The target here is a metal-binding protein from Burkholderiales, and the stretch shown may be only one domain of it. Its sequence is MSALIICTTCADGQGQALLEAVENEALARDWLLPVRGQACMAACKQSCTAALQGPGKHSYLFGQLAPDAASVDALLSVAAQHSEPGDGLLAWDRRPDRLKGGLVARLPPLGL

The site is largely nonpolar. A strand running through V104, A105, R106 and L107 leads into a loop with P108 and L110, while W92 lies on a helix nearby. Positive charges flank this surface, among them K45 and R95.

The binder is a 63-residue miniprotein, and it begins as MTLEDVKDYAESKGLEAKIEKEEEGSTLYVKAGNRTYPFQASDDPDSAFIVYLYLKLLIEQLS

Every structure and every verdict below is computed by a predictive model; nothing has been measured, so whether any of these designs really binds is unknown. In each round, mutations are made to the working design, the best one so far. If the prediction improves, the changed version becomes the working design; otherwise the mutations are dropped. Try to answer each question before reading on.

Where does the E24→Y/R35→T variant land relative to the working design?

Prediction: on par with it, so the working design stays as it is. The binder's E24, on a loop, starts out against the target's W92 and L103, with a salt bridge to R95 and side-chain hydrogen bonds to the backbone of G102 and L103. Y24 gives up the charge pairing but lies against W92, K100 and G101. Aromatic contact may make up for the lost charge. Position 35 has no steady contact before or after.

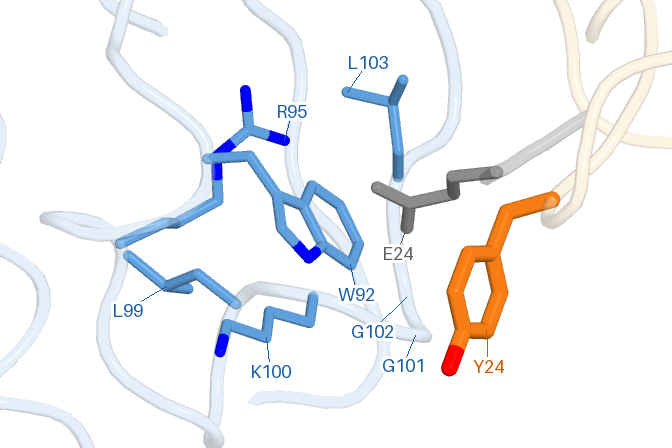
E24→Y on the binder near the target's W92, R95 and K100, with the old side chain in gray, the new one in orange and the target's residues in blue. Throughout, dashed lines are the polar contacts of just the one model drawn; the discussion ignores those that don't recur across predictions.

Does Q40→L/I50→V make the binder–target association less stable?

Prediction: no, it becomes more stable, and both mutations are kept. Q40 is on a strand beside the target's L103 and R106. L40 keeps those contacts and the backbone pairing with R106, losing only the side chain's hydrogen bond to R106. On the second helix, I50 merely grazes the target, whereas V50 settles against L61 and L107. Nonpolar side chains plausibly suit this greasy surface, but the pair cannot be split. E24 loses its hydrogen bonds to the target's backbone and keeps its salt bridge.

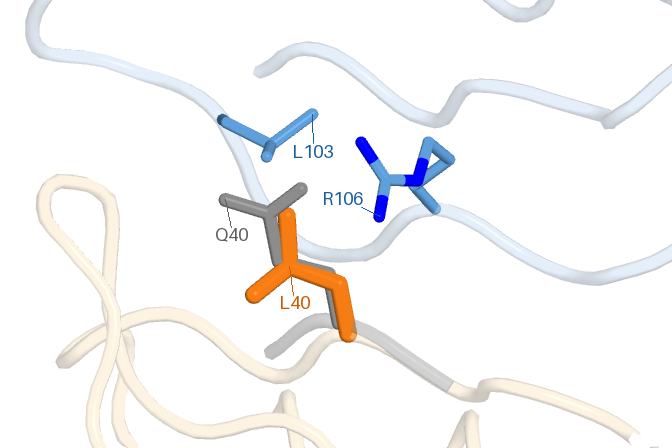
Q40→L on the binder beside the target's L103 and R106.

Gain, loss or no change from E24→K/P38→L?

Prediction: loss, and a large one; both mutations are dropped. K24 has no steady contact where E24 touched W92 and L103 and paired with R95. A positive lysine probably sits poorly near a positive arginine. On the strand, P38 rests against the target's P108, while L38 only brushes R106, L107 and P108. The two losses arrive together, so their shares are unknown.

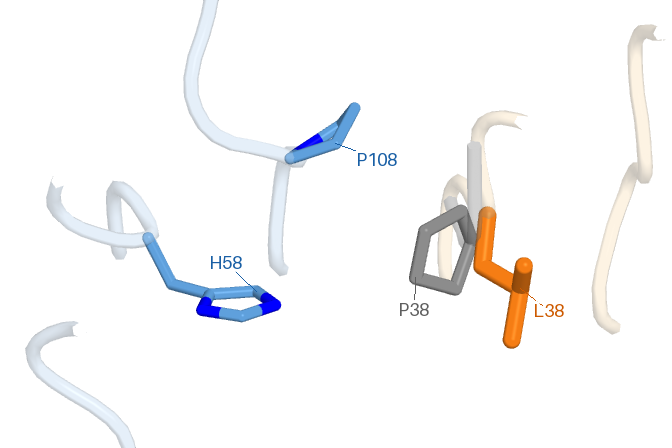
P38→L on the binder near the target's H58 and P108.

For binding to the target, is the E24→W/D46→W variant an upgrade or a downgrade?

Prediction: a downgrade, by a wide margin, so neither mutation stays. E24 pairs with the target's R95, and D46, on the second helix, pairs with K45. Neither tryptophan can be placed with confidence, so the new contacts cannot be read. What is certain is that two negative charges facing positive residues are gone, which may explain much of the drop.

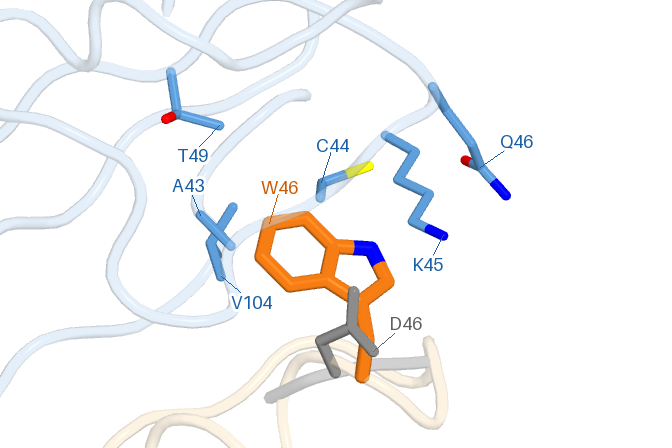
D46→W on the binder near the target's K45, T49 and V104.

Where does the F39→L/Y54→P variant land relative to the working design?

Prediction: far below it, and the working design is unchanged. L39, on the strand, still touches the target's P108, as F39 did. On the second helix, Y54 lies against L107 and L110 and hydrogen-bonds to Q53; P54 keeps only L107. Contacts from S42 and D44 to V104 and K45 also weaken. Proline tends to disrupt helices, a likely contributor, though the leucine is not cleared.

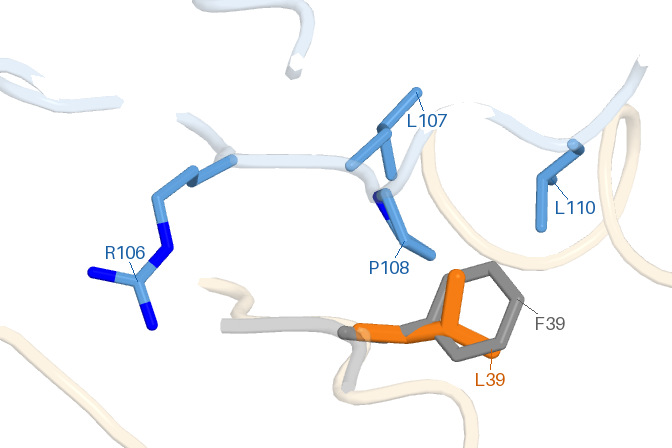
F39→L on the binder near the target's L107, P108 and L110.

Does E24→L/L40→Q make the binder–target association less stable?

Prediction: yes, it becomes less stable, and both mutations are discarded. L24 has no steady contact, and being uncharged it cannot pair with the target's R95. Q40 regains its hydrogen bond to R106 while still touching L103 and R106, so the contacts at 40 do not account for the loss. Nearby, D44 leaves K45 for Q46, and S42 loses touch with V104.

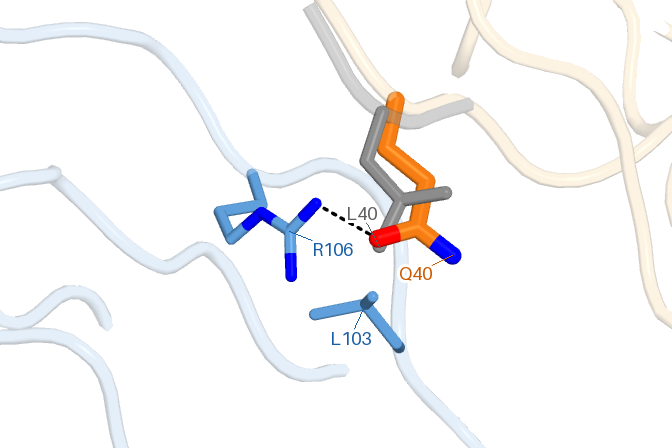
L40→Q on the binder beside the target's L103 and R106.

Gain, loss or no change from E23→R?

Prediction: gain, and R23 joins the working design. This loop residue sits next to E24. As glutamate it has no steady contact with the target; as arginine it lies against W92. Because the mutation is made alone, the predicted improvement belongs to it. A long, positively charged side chain can interact well with an aromatic ring, which is a reasonable explanation here.

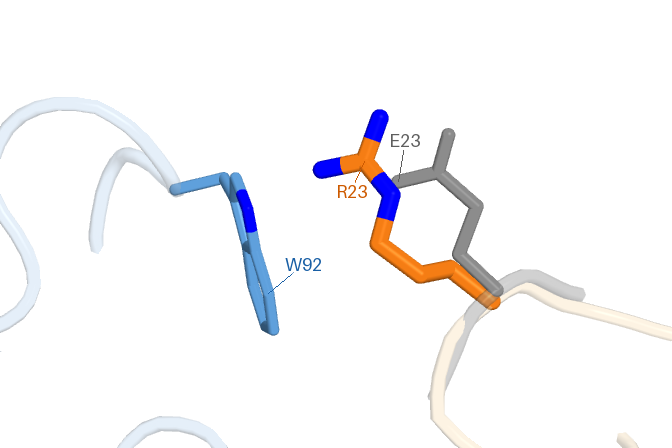
E23→R on the binder near the target's W92.

For binding to the target, is the K18→R/S47→A variant an upgrade or a downgrade?

Prediction: neither; it is a sideways move, and the mutations are not carried forward. Position 18, on the first strand, has no steady contact as lysine or arginine. On the second helix, the S47 side chain hydrogen-bonds to the backbone of the target's V104, while A47 rests against V104 instead. One polar contact is exchanged for one nonpolar contact, which may roughly balance.

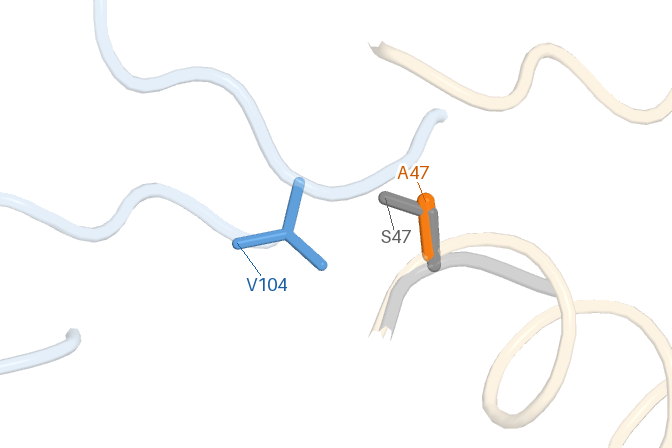
S47→A on the binder near the target's V104.

Where does the S47→A/Y54→S/L57→R variant land relative to the working design?

Prediction: above it, so all three mutations are kept. All lie on the second helix. A47 again touches the target's V104. S54 keeps L107 but lets go of L110, which R57 now covers, where L57 had no steady contact. V50 also gains A105. Arginine's long chain may be what lets it reach L110. Since S47→A brings no gain in the previous round, the benefit may depend on the other two, but they are never separated.

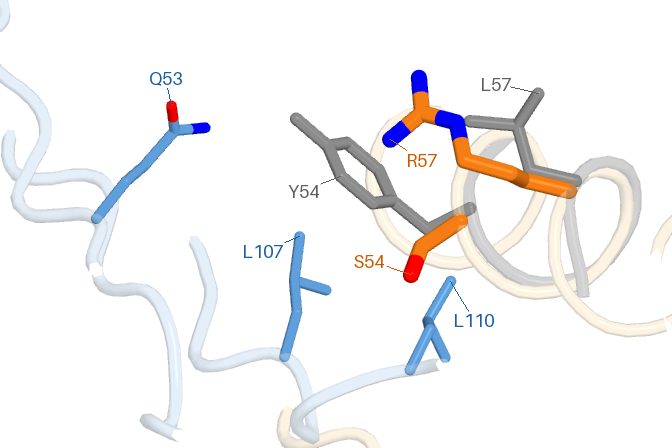
Y54→S/L57→R on the binder near the target's L107 and L110.

Does E24→D make the binder–target association less stable?

Prediction: yes, it becomes less stable, and E24 stays. This mutation stands alone, so the loss is its own. Aspartate carries the same negative charge but is shorter, and D24 has no steady contact where E24 met the target's W92, L103 and R95. Reach, then, seems to matter as well as charge. A new hydrogen bond from Q61 to the backbone of G111 does not compensate.

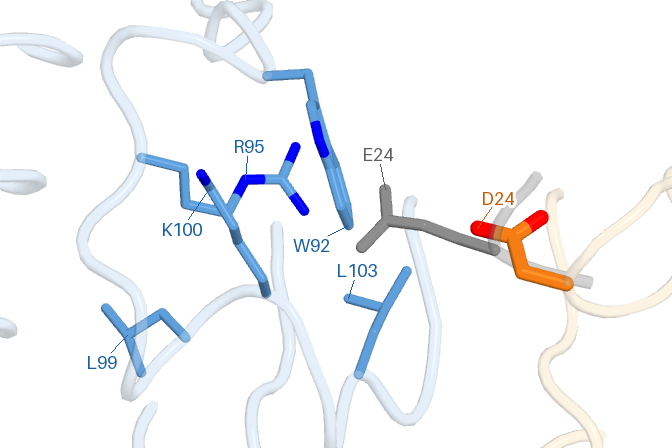
E24→D on the binder near the target's W92, R95 and L103.

Gain, loss or no change from E24→D/Y37→F?

Prediction: loss, and the working design keeps both original residues. D24 only grazes the target's W92, with the salt bridge to R95 gone. On the strand, F37 keeps Y37's contact with P108 and adds L110. The shortened acid, already unfavorable alone, is enough to explain the direction of the result.

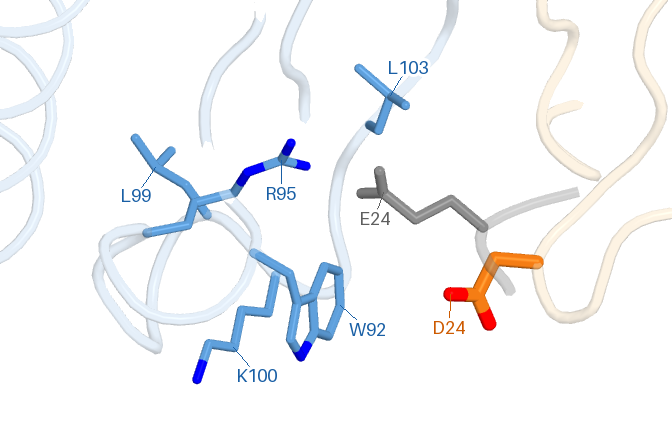
E24→D, made alongside Y37→F, on the binder near the target's W92, R95 and L103.

For binding to the target, is the E24→D/D44→L variant an upgrade or a downgrade?

Prediction: a downgrade, and neither mutation is kept. D24 again loses its hold on R95. D44, on a loop, pairs with the target's K45 and touches V104; L44 gives up that charge pairing, keeps V104 and adds Q64 and G102. R57 also loses L110. The loss at 24 is a likely cause, while the effect of L44 stays unclear from this pair.

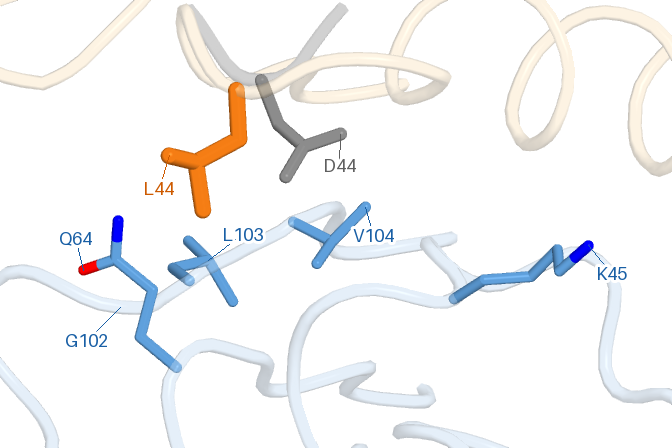
D44→L on the binder near the target's K45, Q64 and V104.

Where does the Y37→F variant land relative to the working design?

Prediction: on par with it, so Y37 remains. Taken alone, F37 still rests against the target's P108 and also reaches L110, yet the extra contact brings no predicted gain. The two side chains differ only by a hydroxyl group, and the aromatic ring they share may be what counts.

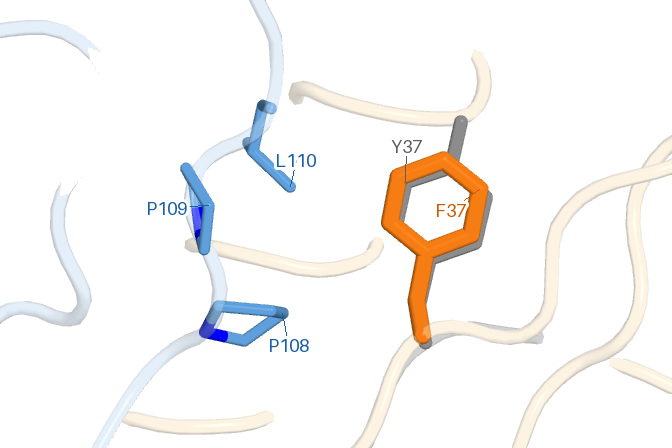
Y37→F on the binder near the target's P108, P109 and L110.

Does R23→A/P38→Q make the binder–target association less stable?

Prediction: yes, it becomes less stable, and both mutations are dropped. A23 is too short to keep arginine's contact with the target's W92. Q38 merely skims R106, L107 and P108, where P38 rests firmly on P108. The earlier gain from R23 suggests that losing it hurts, but the share due to Q38 is unknown.

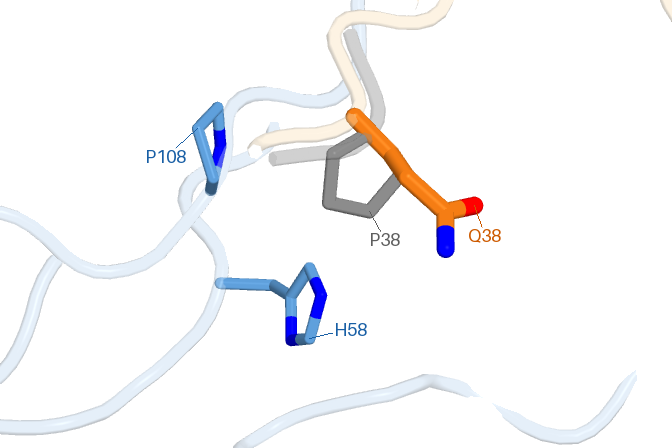
P38→Q on the binder near the target's H58 and P108.

Gain, loss or no change from E24→D/D46→G?

Prediction: loss, and a large one, so the working design stands. D24 loses the salt bridge to R95, G46 loses the one to K45, and R23 comes away from W92. The drop is larger than for E24→D alone, which hints that D46 matters too. Glycine has no side chain to offer K45 a charge.

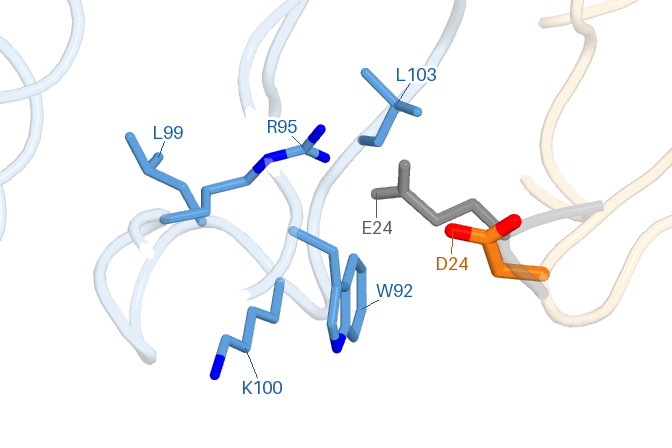
E24→D, made alongside D46→G, on the binder near the target's W92, R95 and K100.

For binding to the target, is the D44→L/I59→V variant an upgrade or a downgrade?

Prediction: neither; it is a sideways move, and the working design is unchanged. L44 loses the salt bridge to the target's K45 but touches Q64, G102 and V104. D46 lets go of K45 as well. Position 59, on the second helix, has no steady contact either way. The new nonpolar contact may offset the lost charge pairing.

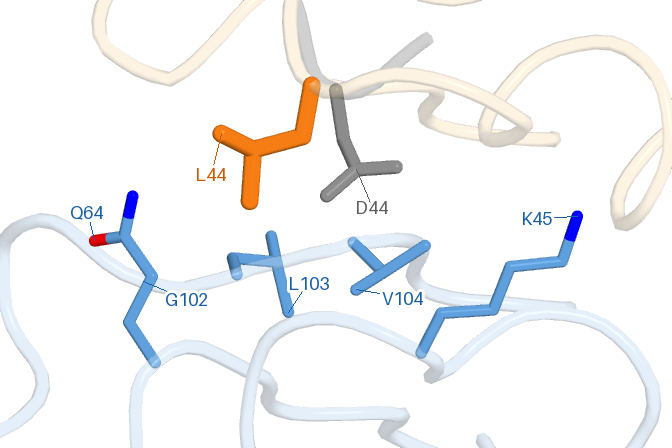
D44→L, made alongside I59→V, on the binder near the target's K45, G102 and V104.

Where does the R35→M/Y37→D variant land relative to the working design?

Prediction: below it, and both mutations are rejected. R35 only grazes the target's P109, G111 and L112, and M35 has no steady contact. D37 still touches P108, but P38 loses P108 and V50 loses L107. A charged aspartate probably suits this nonpolar patch less well than an aromatic ring, though R35→M may contribute.

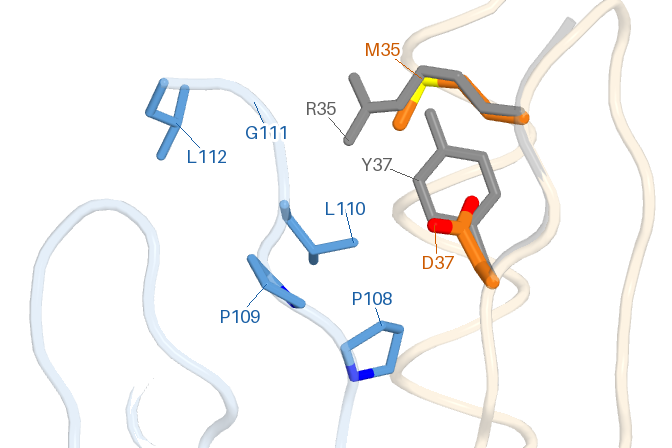
R35→M/Y37→D on the binder near the target's P108, L110 and L112.

The best design overall is therefore the one formed by S47→A/Y54→S/L57→R, on top of Q40→L/I50→V and E23→R. It is predicted to be far better than the starting design, with a confidently modelled interface. Its sequence is MTLEDVKDYAESKGLEAKIEKEREGSTLYVKAGNRTYPFLASDDPDAAFVVYLSLKRLIEQLS

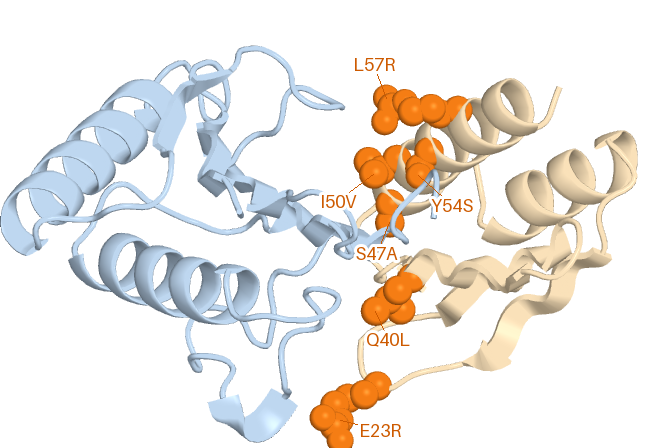
The whole final complex, with the target in pale blue, the binder in pale orange and the side chains that differ from the start as orange spheres.

What does this target want from a binder? The predictions favor a long acid at 24, close to R95, W92 and L103. Aspartate fails there on its own, and lysine, leucine and tryptophan all appear in losing pairs; tyrosine holds level, but only in the starting design. Beside it, arginine at 23 is the clearest single gain, lying against W92.

Along the strand, the predictions favor an aromatic at 37, where tyrosine and phenylalanine are equivalent, and proline at 38, with F39 also against P108. The evidence against replacing P38 or F39 comes only from paired mutations. Leucine at 40 fits the nonpolar surface, but it too is never tested alone.

On the loop and second helix, keep an acid at 46 to face K45; position 44 seems to accept either aspartate or leucine. A small residue at 47 and valine at 50 suit the strand around V104, and serine at 54 with arginine at 57 belongs to a winning set whose parts remain unseparated. Avoid shortening or reversing the charge at 24, placing a charge at 37, or putting proline in the helix at 54, remembering that the last two warnings rest on combined mutations.